# Minibinder design against an Actinomycetes tail assembly chaperone

The target was a tail assembly chaperone from Actinomycetes.

Target sequence: MSNPSETVSLRVDPDVLTIGDLEDFEEVVGAAIYDVLSPRPVIGPDGKKVLDEKGRPELETKIPTKALKALIWITQRSEKPGFSLEDARNVRVSALELVGSQDGPGNDEKQNA

Starting binder sequence: NAYVLDEDGSVSVRMTRDAAEAIEREAIRQAGGGSLLRRLLYFAFNNLRYVLREYMEMLRAAQ

Predicted starting complex, target first:
Amino acid sequence: MSNPSETVSLRVDPDVLTIGDLEDFEEVVGAAIYDVLSPRPVIGPDGKKVLDEKGRPELETKIPTKALKALIWITQRSEKPGFSLEDARNVRVSALELVGSQDGPGNDEKQNA
Amino acid sequence: NAYVLDEDGSVSVRMTRDAAEAIEREAIRQAGGGSLLRRLLYFAFNNLRYVLREYMEMLRAAQ
Repeated sequence: MSNPSETVSLRVDPDVLTIGDLEDFEEVVGAAIYDVLSPRPVIGPDGKKVLDEKGRPELETKIPTKALKALIWITQRSEKPGFSLEDARNVRVSALELVGSQDGPGNDEKQNA
Repeated sequence: NAYVLDEDGSVSVRMTRDAAEAIEREAIRQAGGGSLLRRLLYFAFNNLRYVLREYMEMLRAAQ
């Protein structure tokens, strides 16, 4: 059962972001949003790319916690103008709800690893 | 599990090439022939949704 009165929305829809939102993300995080959130090759302990069974680099996406904070901030402040970075810092992860996607449940092409 | 909680507090999710390609294909579709920046943002946010959906569901199940 959802808990709408305590839910904090994390809007995952780029069409509602402003250039200022992108700039503010960069200032908080130290890197552009599309650099932070993009998949990158996995580097093994030998310093070389980890390869999948077809010889291609395995990928990972790594989300720093401060990136999550910045995203909460820029998405919440559009609805709550006084919402601060400190407010975003105090949001419980369990209270987050992804909003702004029109995707159905899960990906159509589920992975079998 | 498809993700790992790193020592620096980051959430990491390993992704198959098939998953990454599907996410990129969807981003191209969502951008609808728009600018490169628009494609990059959709790709980034689709990636975020993939990672956070797995992570948040795990956390909610744990407590």

All structures and outcomes here come from computational prediction and assessment of the binding interface, not from measurement.

## 1. Val11Ile

Swapping Val11Ile in the binder's strand improved predicted binding. Both residues made the same backbone hydrogen bond with target Ile63, while a new one appeared between binder Gly9 and target Thr65. Isoleucine suits a strand as valine does and adds a little hydrophobic bulk, which may have helped seat the strand. This design became the parent sequence.

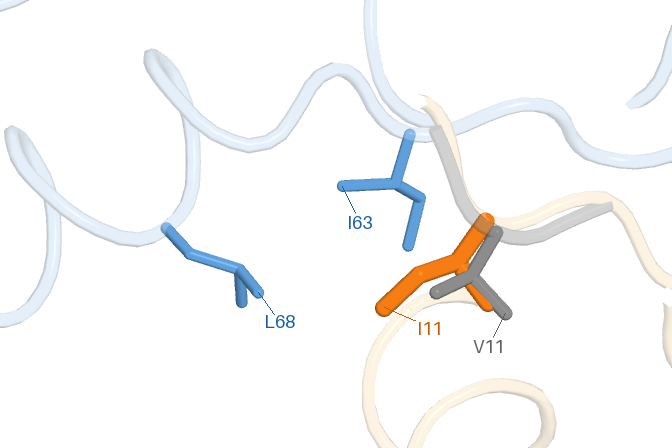
Val11Ile near target Ile63 and Leu68, with the old side chain gray, the new one orange and target residues blue. Throughout, dashed lines are the polar contacts of just the one model drawn; the description keeps to bonds found in a majority of the models.

## 2. Asp18Glu/Arg53Trp

With Asp18Glu/Arg53Trp, predicted binding was essentially unchanged. In the first helix, the longer Glu18 reached target Arg56 to form a salt bridge. In the second, Trp53 found no steady partner where arginine had grazed target Leu98. The backbone bond from binder Gly9 to target Thr65 was also lost, possibly offsetting the bridge. Neither swap was kept.

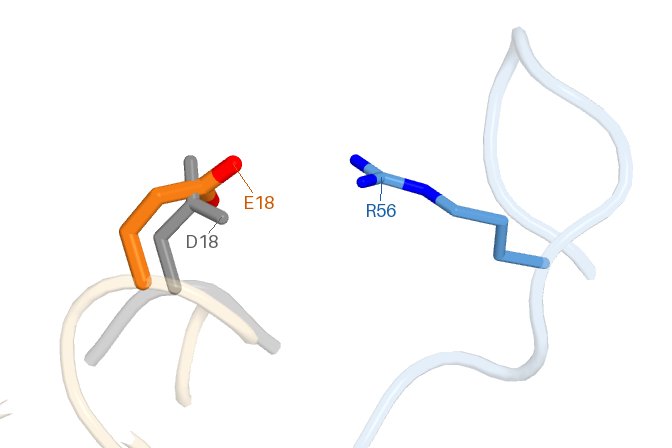
Asp18Glu beside target Arg56.

## 3. Val13Ala

Val13Ala left predicted binding about the same. This strand position held target Thr61 through a backbone hydrogen bond, which alanine preserved, so the valine side chain apparently added little. The parent sequence stayed as it was.

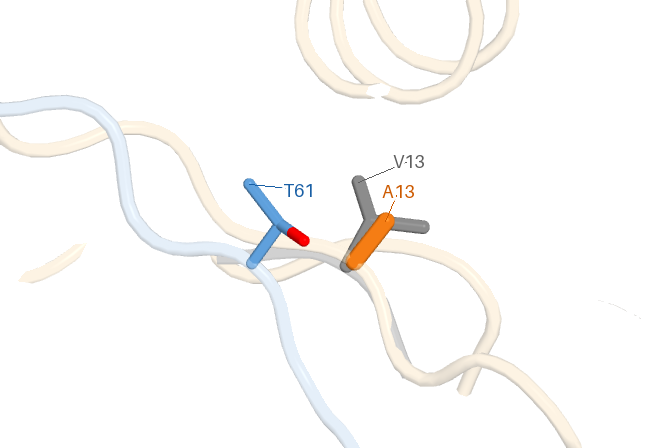
Val13Ala beside target Thr61.

## 4. Asp6Trp/Arg14Val

Predicted binding was reduced by Asp6Trp/Arg14Val. Loop residue Asp6 had formed a salt bridge with target Lys62, and strand residue Arg14 another with target Glu58. Trp6 instead lay against target Thr65, and Val14 against target Val42 and Glu58. Uncharged packing probably made a poor substitute for these charge pairs, though the swaps' separate effects were unknown. Both were dropped.

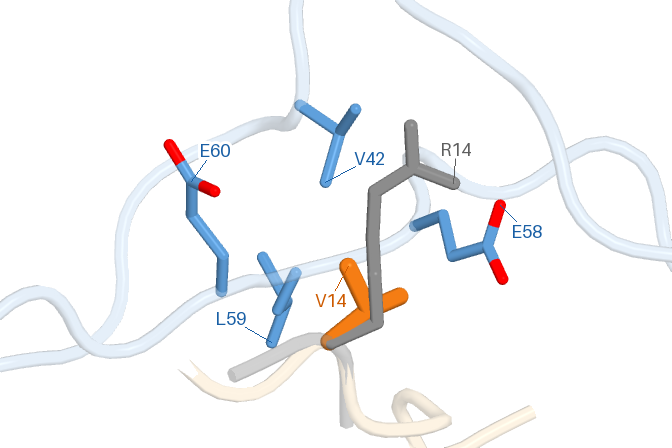
Arg14Val with target Val42, Glu58, Leu59 and Glu60.

## 5. Arg17Met

Arg17Met improved predicted binding. In the first helix, Arg17 had hydrogen-bonded to the backbone of target Pro57, but it also put a positive charge next to target Arg56. Methionine gave up that bond and nestled against target Arg56, Pro57 and Leu59, while binder Glu21 gained a salt bridge to target Arg56. Removing the repulsion while keeping a long, flexible side chain likely explained the gain. The swap was carried forward.

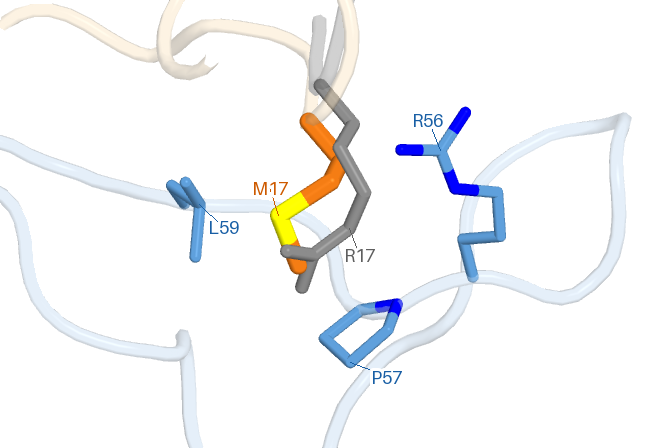
Arg17Met against target Arg56, Pro57 and Leu59.

## 6. Ala19Arg/Glu26Arg

The first-helix pair Ala19Arg/Glu26Arg also improved predicted binding. Position 19 had no steady target contact before or after. Glu26 had only brushed target Gly104, whereas Arg26 rested against target Asp108 and hydrogen-bonded to its backbone. Added positive charge plausibly suited the target's acidic tail, but neither swap was tested alone. Both entered the parent sequence.

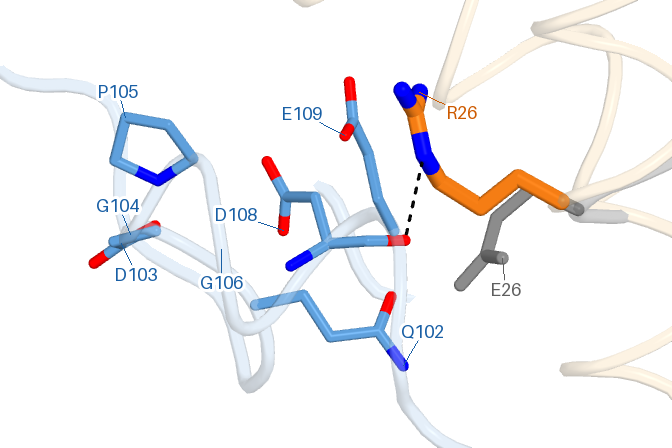
Glu26Arg near target Gln102, Asp103, Gly104, Pro105, Gly106, Asp108 and Glu109.

## 7. Ser10Ala/Leu40Lys/Tyr55Trp

Predicted binding was improved with Ser10Ala/Leu40Lys/Tyr55Trp. Ala10 touched the target only lightly, as serine had, and Lys40 kept leucine's contact with target Tyr34. In the second helix, the larger Trp55 ring reached target Leu68 as well as Val93, which tyrosine had already touched. Binder Arg53 and Met56 also settled against target Leu98, although a few contacts elsewhere lapsed. Fuller coverage of this hydrophobic patch was a plausible cause, but the swaps were not separated. All three were kept.

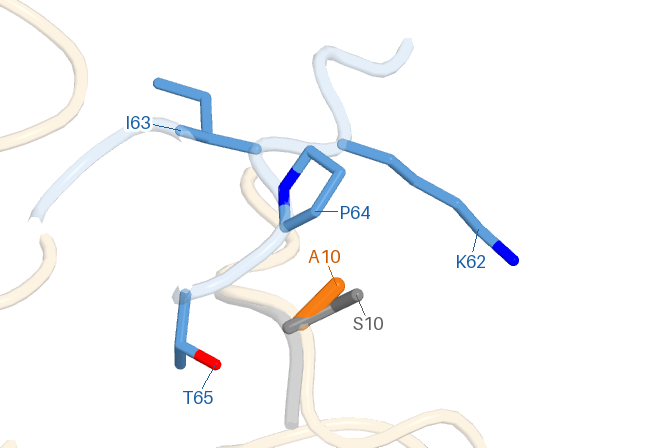
Ser10Ala alongside target Lys62, Ile63, Pro64 and Thr65.

## 8. Tyr42Arg/Met56Ile

Tyr42Arg/Met56Ile, both in the second helix, left predicted binding largely unchanged. Arg42 stayed against target Pro14 and replaced tyrosine's hydrogen bond to target Asp15 with salt bridges to Asp13 and Asp15. The shorter, branched Ile56 lost methionine's packing with target Leu96 and only skimmed Leu98. A gain and a loss may have cancelled, and the parent sequence was retained.

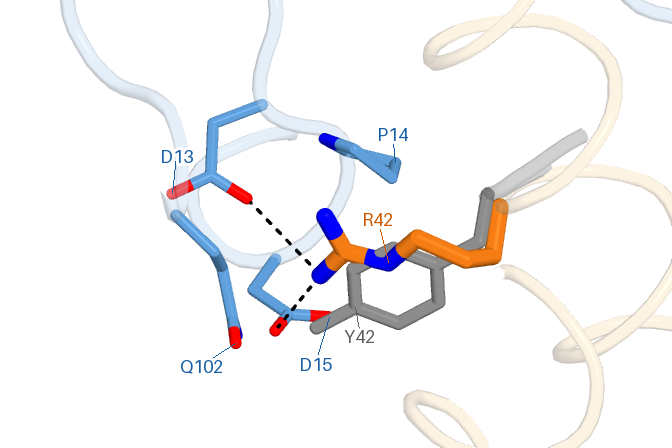
Tyr42Arg with target Asp13, Pro14, Asp15 and Gln102.

## 9. Ala44Ser/Asn47Phe

Ala44Ser/Asn47Phe sharply reduced predicted binding. In the middle of the second helix, Ser44 kept alanine's contacts with target Tyr34 and Leu37, though it brought a polar group to a hydrophobic surface. Asn47 had hydrogen-bonded to target Thr61 and the backbone of target Leu37, and phenylalanine could make neither bond. The ring still touched target Pro39, but binder Met15 and Phe43 no longer did. Lost hydrogen bonds and crowding were likely contributors, and both swaps were discarded.

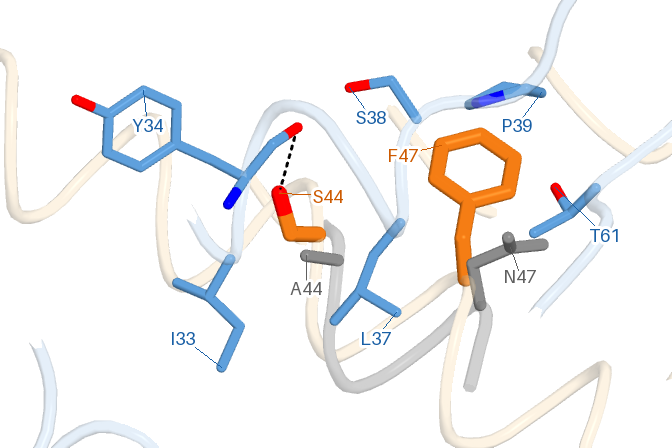
Ala44Ser/Asn47Phe with target Ile33, Tyr34, Leu37, Ser38, Pro39 and Thr61.

## 10. Ala20Val/Arg49Tyr/Val51Tyr

Predicted binding was greatly reduced by Ala20Val/Arg49Tyr/Val51Tyr. Val20 made firmer contact with target Leu59. Tyr49 spread across target Val12, Leu98 and Gly100 but lost arginine's hydrogen bond to the Val12 backbone. Tyr51 occupied valine's place against target Thr61 and Ile63, and the backbone bond between binder Ile11 and target Ile63 disappeared. A bulky ring there may have pried the paired strands apart, although no swap could be singled out. None was kept.

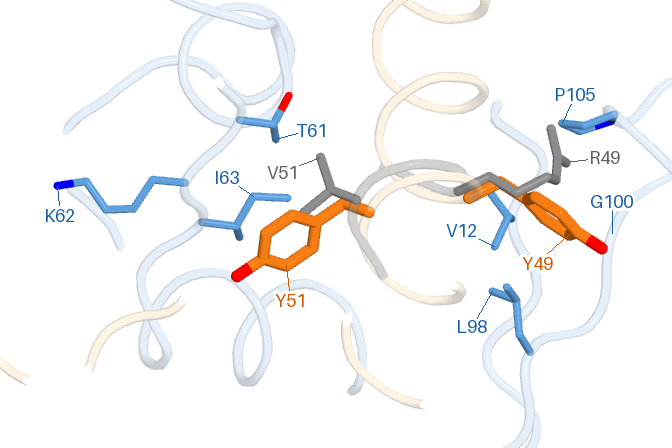
Arg49Tyr/Val51Tyr with target Val12, Thr61, Lys62, Ile63, Leu98, Gly100 and Pro105.

## 11. Leu48Ala

Leu48Ala left predicted binding roughly unchanged. In the second helix, leucine had touched target Val12, Leu37 and Leu71, while alanine reached only Leu37. The contacts did not explain why this loss of hydrophobic packing cost so little. The parent sequence kept Leu48.

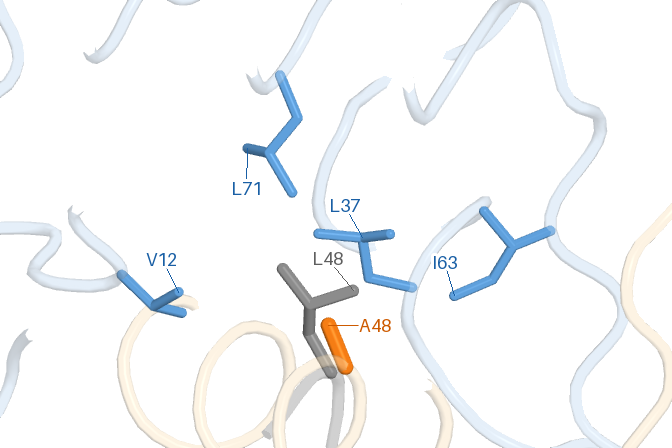
Leu48Ala facing target Val12, Leu37, Ile63 and Leu71.

## 12. Arg26Leu/Lys40Arg

After Arg26Leu/Lys40Arg, predicted binding was again about the same. Arg26 had no steady target contact in the current parent's model, and neither did leucine, suggesting that its earlier hold on the target's tail was dispensable. Arg40 preserved lysine's charge but met target Tyr34 more loosely. The swaps were not adopted.

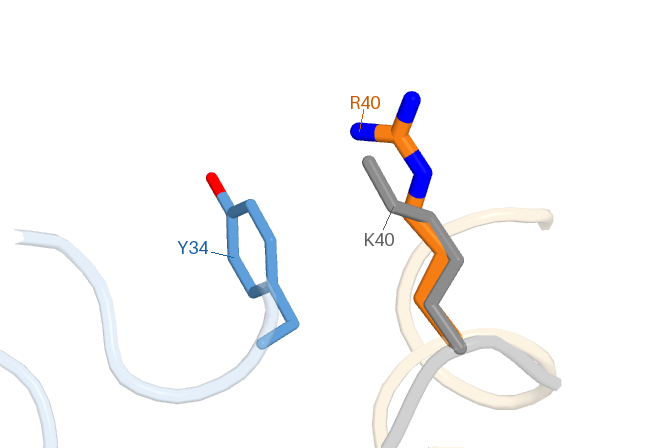
Lys40Arg beside target Tyr34.

## 13. Ala10Tyr/Arg14His/Asn47Tyr

Ala10Tyr/Arg14His/Asn47Tyr reduced predicted binding. Tyr10 added packing along target Lys62, Ile63 and Pro64, but His14 made only hydrogen bonds to target Glu58 and Glu60, where arginine had made salt bridges. Like phenylalanine before it, Tyr47 lost the hydrogen bonds to target Leu37 and Thr61, and binder Phe43 again left target Pro39. These polar losses may have outweighed the extra packing, so far as a combined design could show. The parent sequence stood.

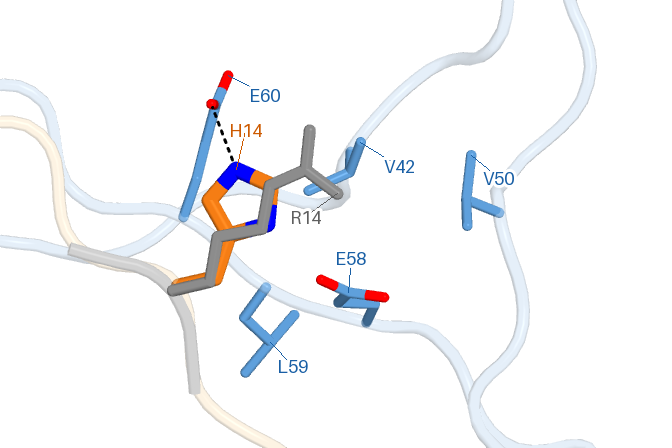
Arg14His with target Val42, Val50, Glu58, Leu59 and Glu60.

## 14. Ile11Val/Lys40Asp/Val51Ala

With Ile11Val/Lys40Asp/Val51Ala, predicted binding was reduced. Val11 retained the backbone bond to target Ile63, but Ala51 lost contact with that residue and touched only target Thr61. The short Asp40 scarcely reached target Tyr34. All three side chains were smaller, so thinner packing was a reasonable explanation. The design was set aside.

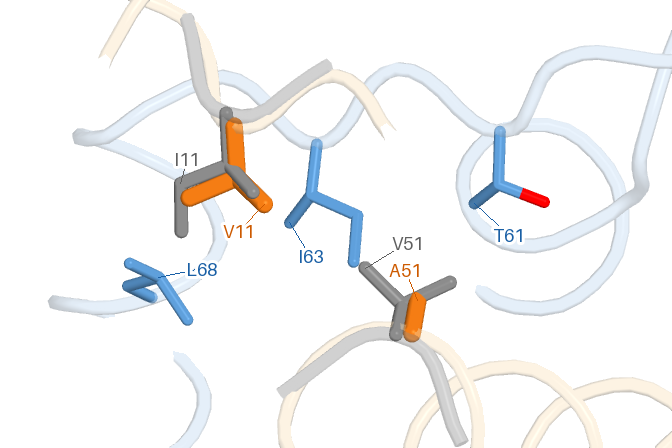
Ile11Val/Val51Ala near target Thr61, Ile63 and Leu68.

## 15. Ala44Met/Met56Phe

Ala44Met/Met56Phe produced no clear change in predicted binding. Met44 added target Ile33 to alanine's contacts with Tyr34 and Leu37, and Phe56 covered target Leu96 and Leu98 as methionine had. Meanwhile binder Phe45 lost target Ile33, and binder Leu37 lost target Tyr34. The extra bulk seemed mostly to redistribute packing, and neither swap was carried forward.

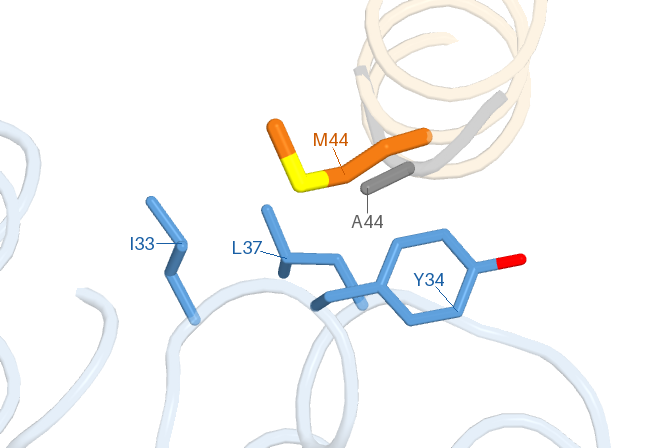
Ala44Met against target Ile33, Tyr34 and Leu37.

## 16. Ile11Val

On its own, Ile11Val reduced predicted binding. The backbone bond to target Ile63 persisted, and binder Gly9 even regained its bond to target Thr65, so that bond was unlikely to explain the result of design 1. Both designs favored the isoleucine side chain itself, perhaps for a snugger hydrophobic fit. This swap could also account for some or all of the decline in design 14. Ile11 stayed.

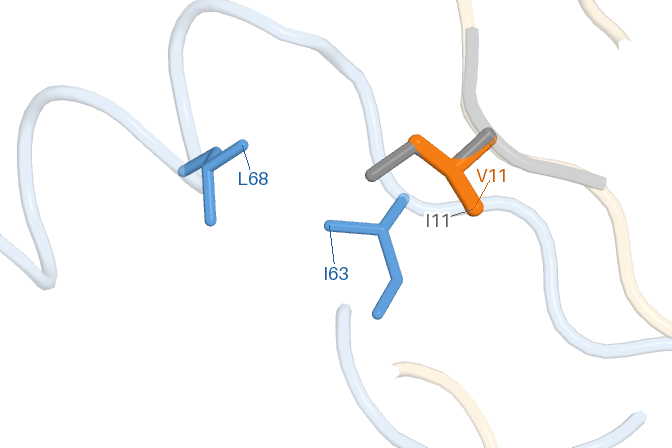
Ile11Val near target Ile63 and Leu68.

## 17. Gln30Ile/Leu41Arg

Predicted binding was reduced with Gln30Ile/Leu41Arg. Ile30, in the first helix, made only glancing contact with target Asp103, where glutamine had no steady partner. In the second helix, Leu41 had rested on target Leu22, but arginine shifted to target Pro14 and Tyr34 without forming a salt bridge, and binder Leu37 lost target Tyr34. An unpaired charge probably suited this nonpolar site poorly, though it was not tested alone. Both swaps were dropped.

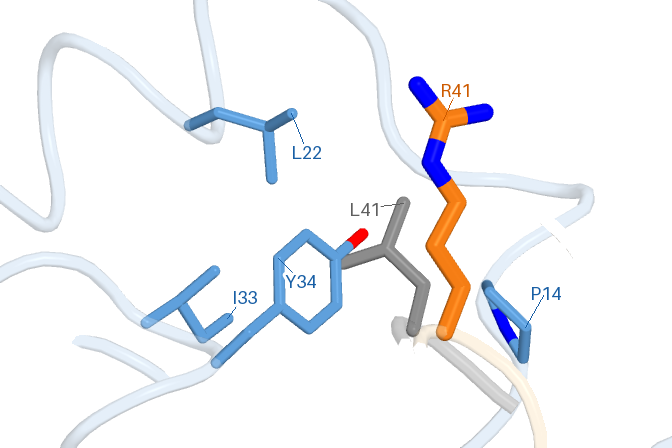
Leu41Arg among target Pro14, Leu22, Ile33 and Tyr34.

## 18. Ala2Pro/Leu48Ala

Ala2Pro/Leu48Ala improved predicted binding. Position 2, in the binder's opening loop, had no steady target contact with either residue. Ala48 again kept only target Leu37, and binder Tyr42 gained packing against target Asp15. Because Leu48Ala alone had been neutral in the same parent sequence, the gain pointed to Pro2 or to the combination. Proline may have stiffened the loop, but the contacts offered no clear explanation. Both swaps were kept.

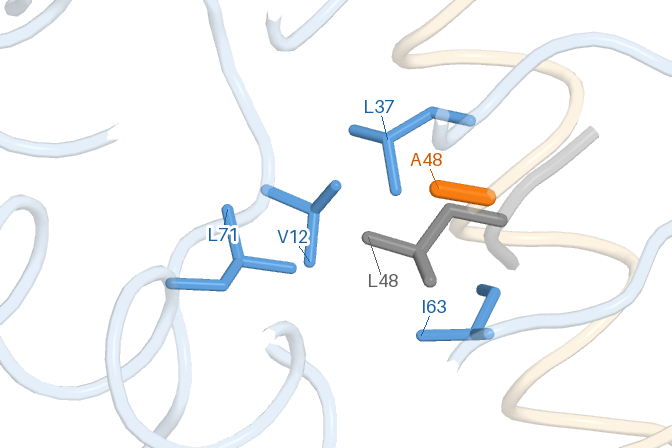
Leu48Ala facing target Val12, Leu37, Ile63 and Leu71.

## Final sequence

Design 18 was the best overall, with a confidently modelled interface and predicted binding greatly improved over the start. It carried Ala2Pro/Ser10Ala/Val11Ile/Arg17Met/Ala19Arg/Glu26Arg/Leu40Lys/Leu48Ala/Tyr55Trp.

Final binder sequence: NPYVLDEDGAISVRMTMDRAEAIERRAIRQAGGGSLLRRKLYFAFNNARYVLREWMEMLRAAQ

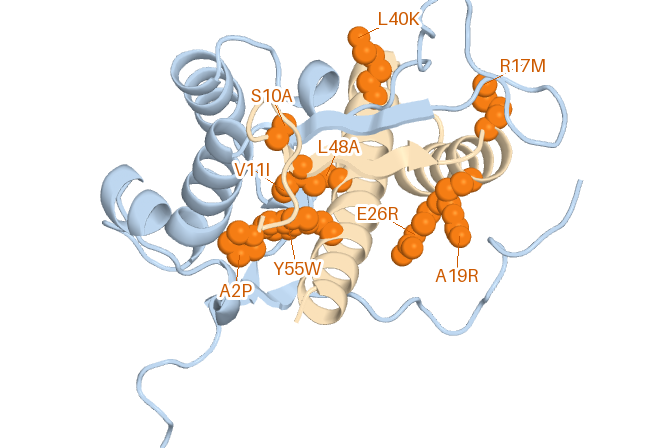
The final complex, with the target pale blue, the binder pale orange and side chains that differ from the start as orange spheres.

## What the predictions favored

The predictions favored a binder strand paired through positions 11, 13 and 15 with target Ile63, Thr61 and Leu59. Isoleucine outperformed valine at 11, while 13 tolerated alanine. Around the strand, they favored complementary charge: Asp6 by target Lys62, Arg14 by target Glu58, and uncharged Met17 with acidic neighbors by target Arg56.

Along the second helix, the favored designs placed hydrophobic Leu41 on target Leu22, Phe45 across the patch from target Val12 to Leu71, and Val51 on target Ile63. Trp55 covered target Leu68 and Val93, with Met56 on target Leu96 and Leu98. The small, polar Asn47 bridged target Leu37 and Thr61, while positions 44 and 48 tolerated a range of nonpolar sizes.

The predictions argued against a positive charge at 17 and, less certainly because the swaps came in groups, against aromatic rings at 47 or 51, arginine at 41, and loss of the charges at 6 and 14. Extra packing did not appear to make up for lost hydrogen bonds and salt bridges at the center of the interface.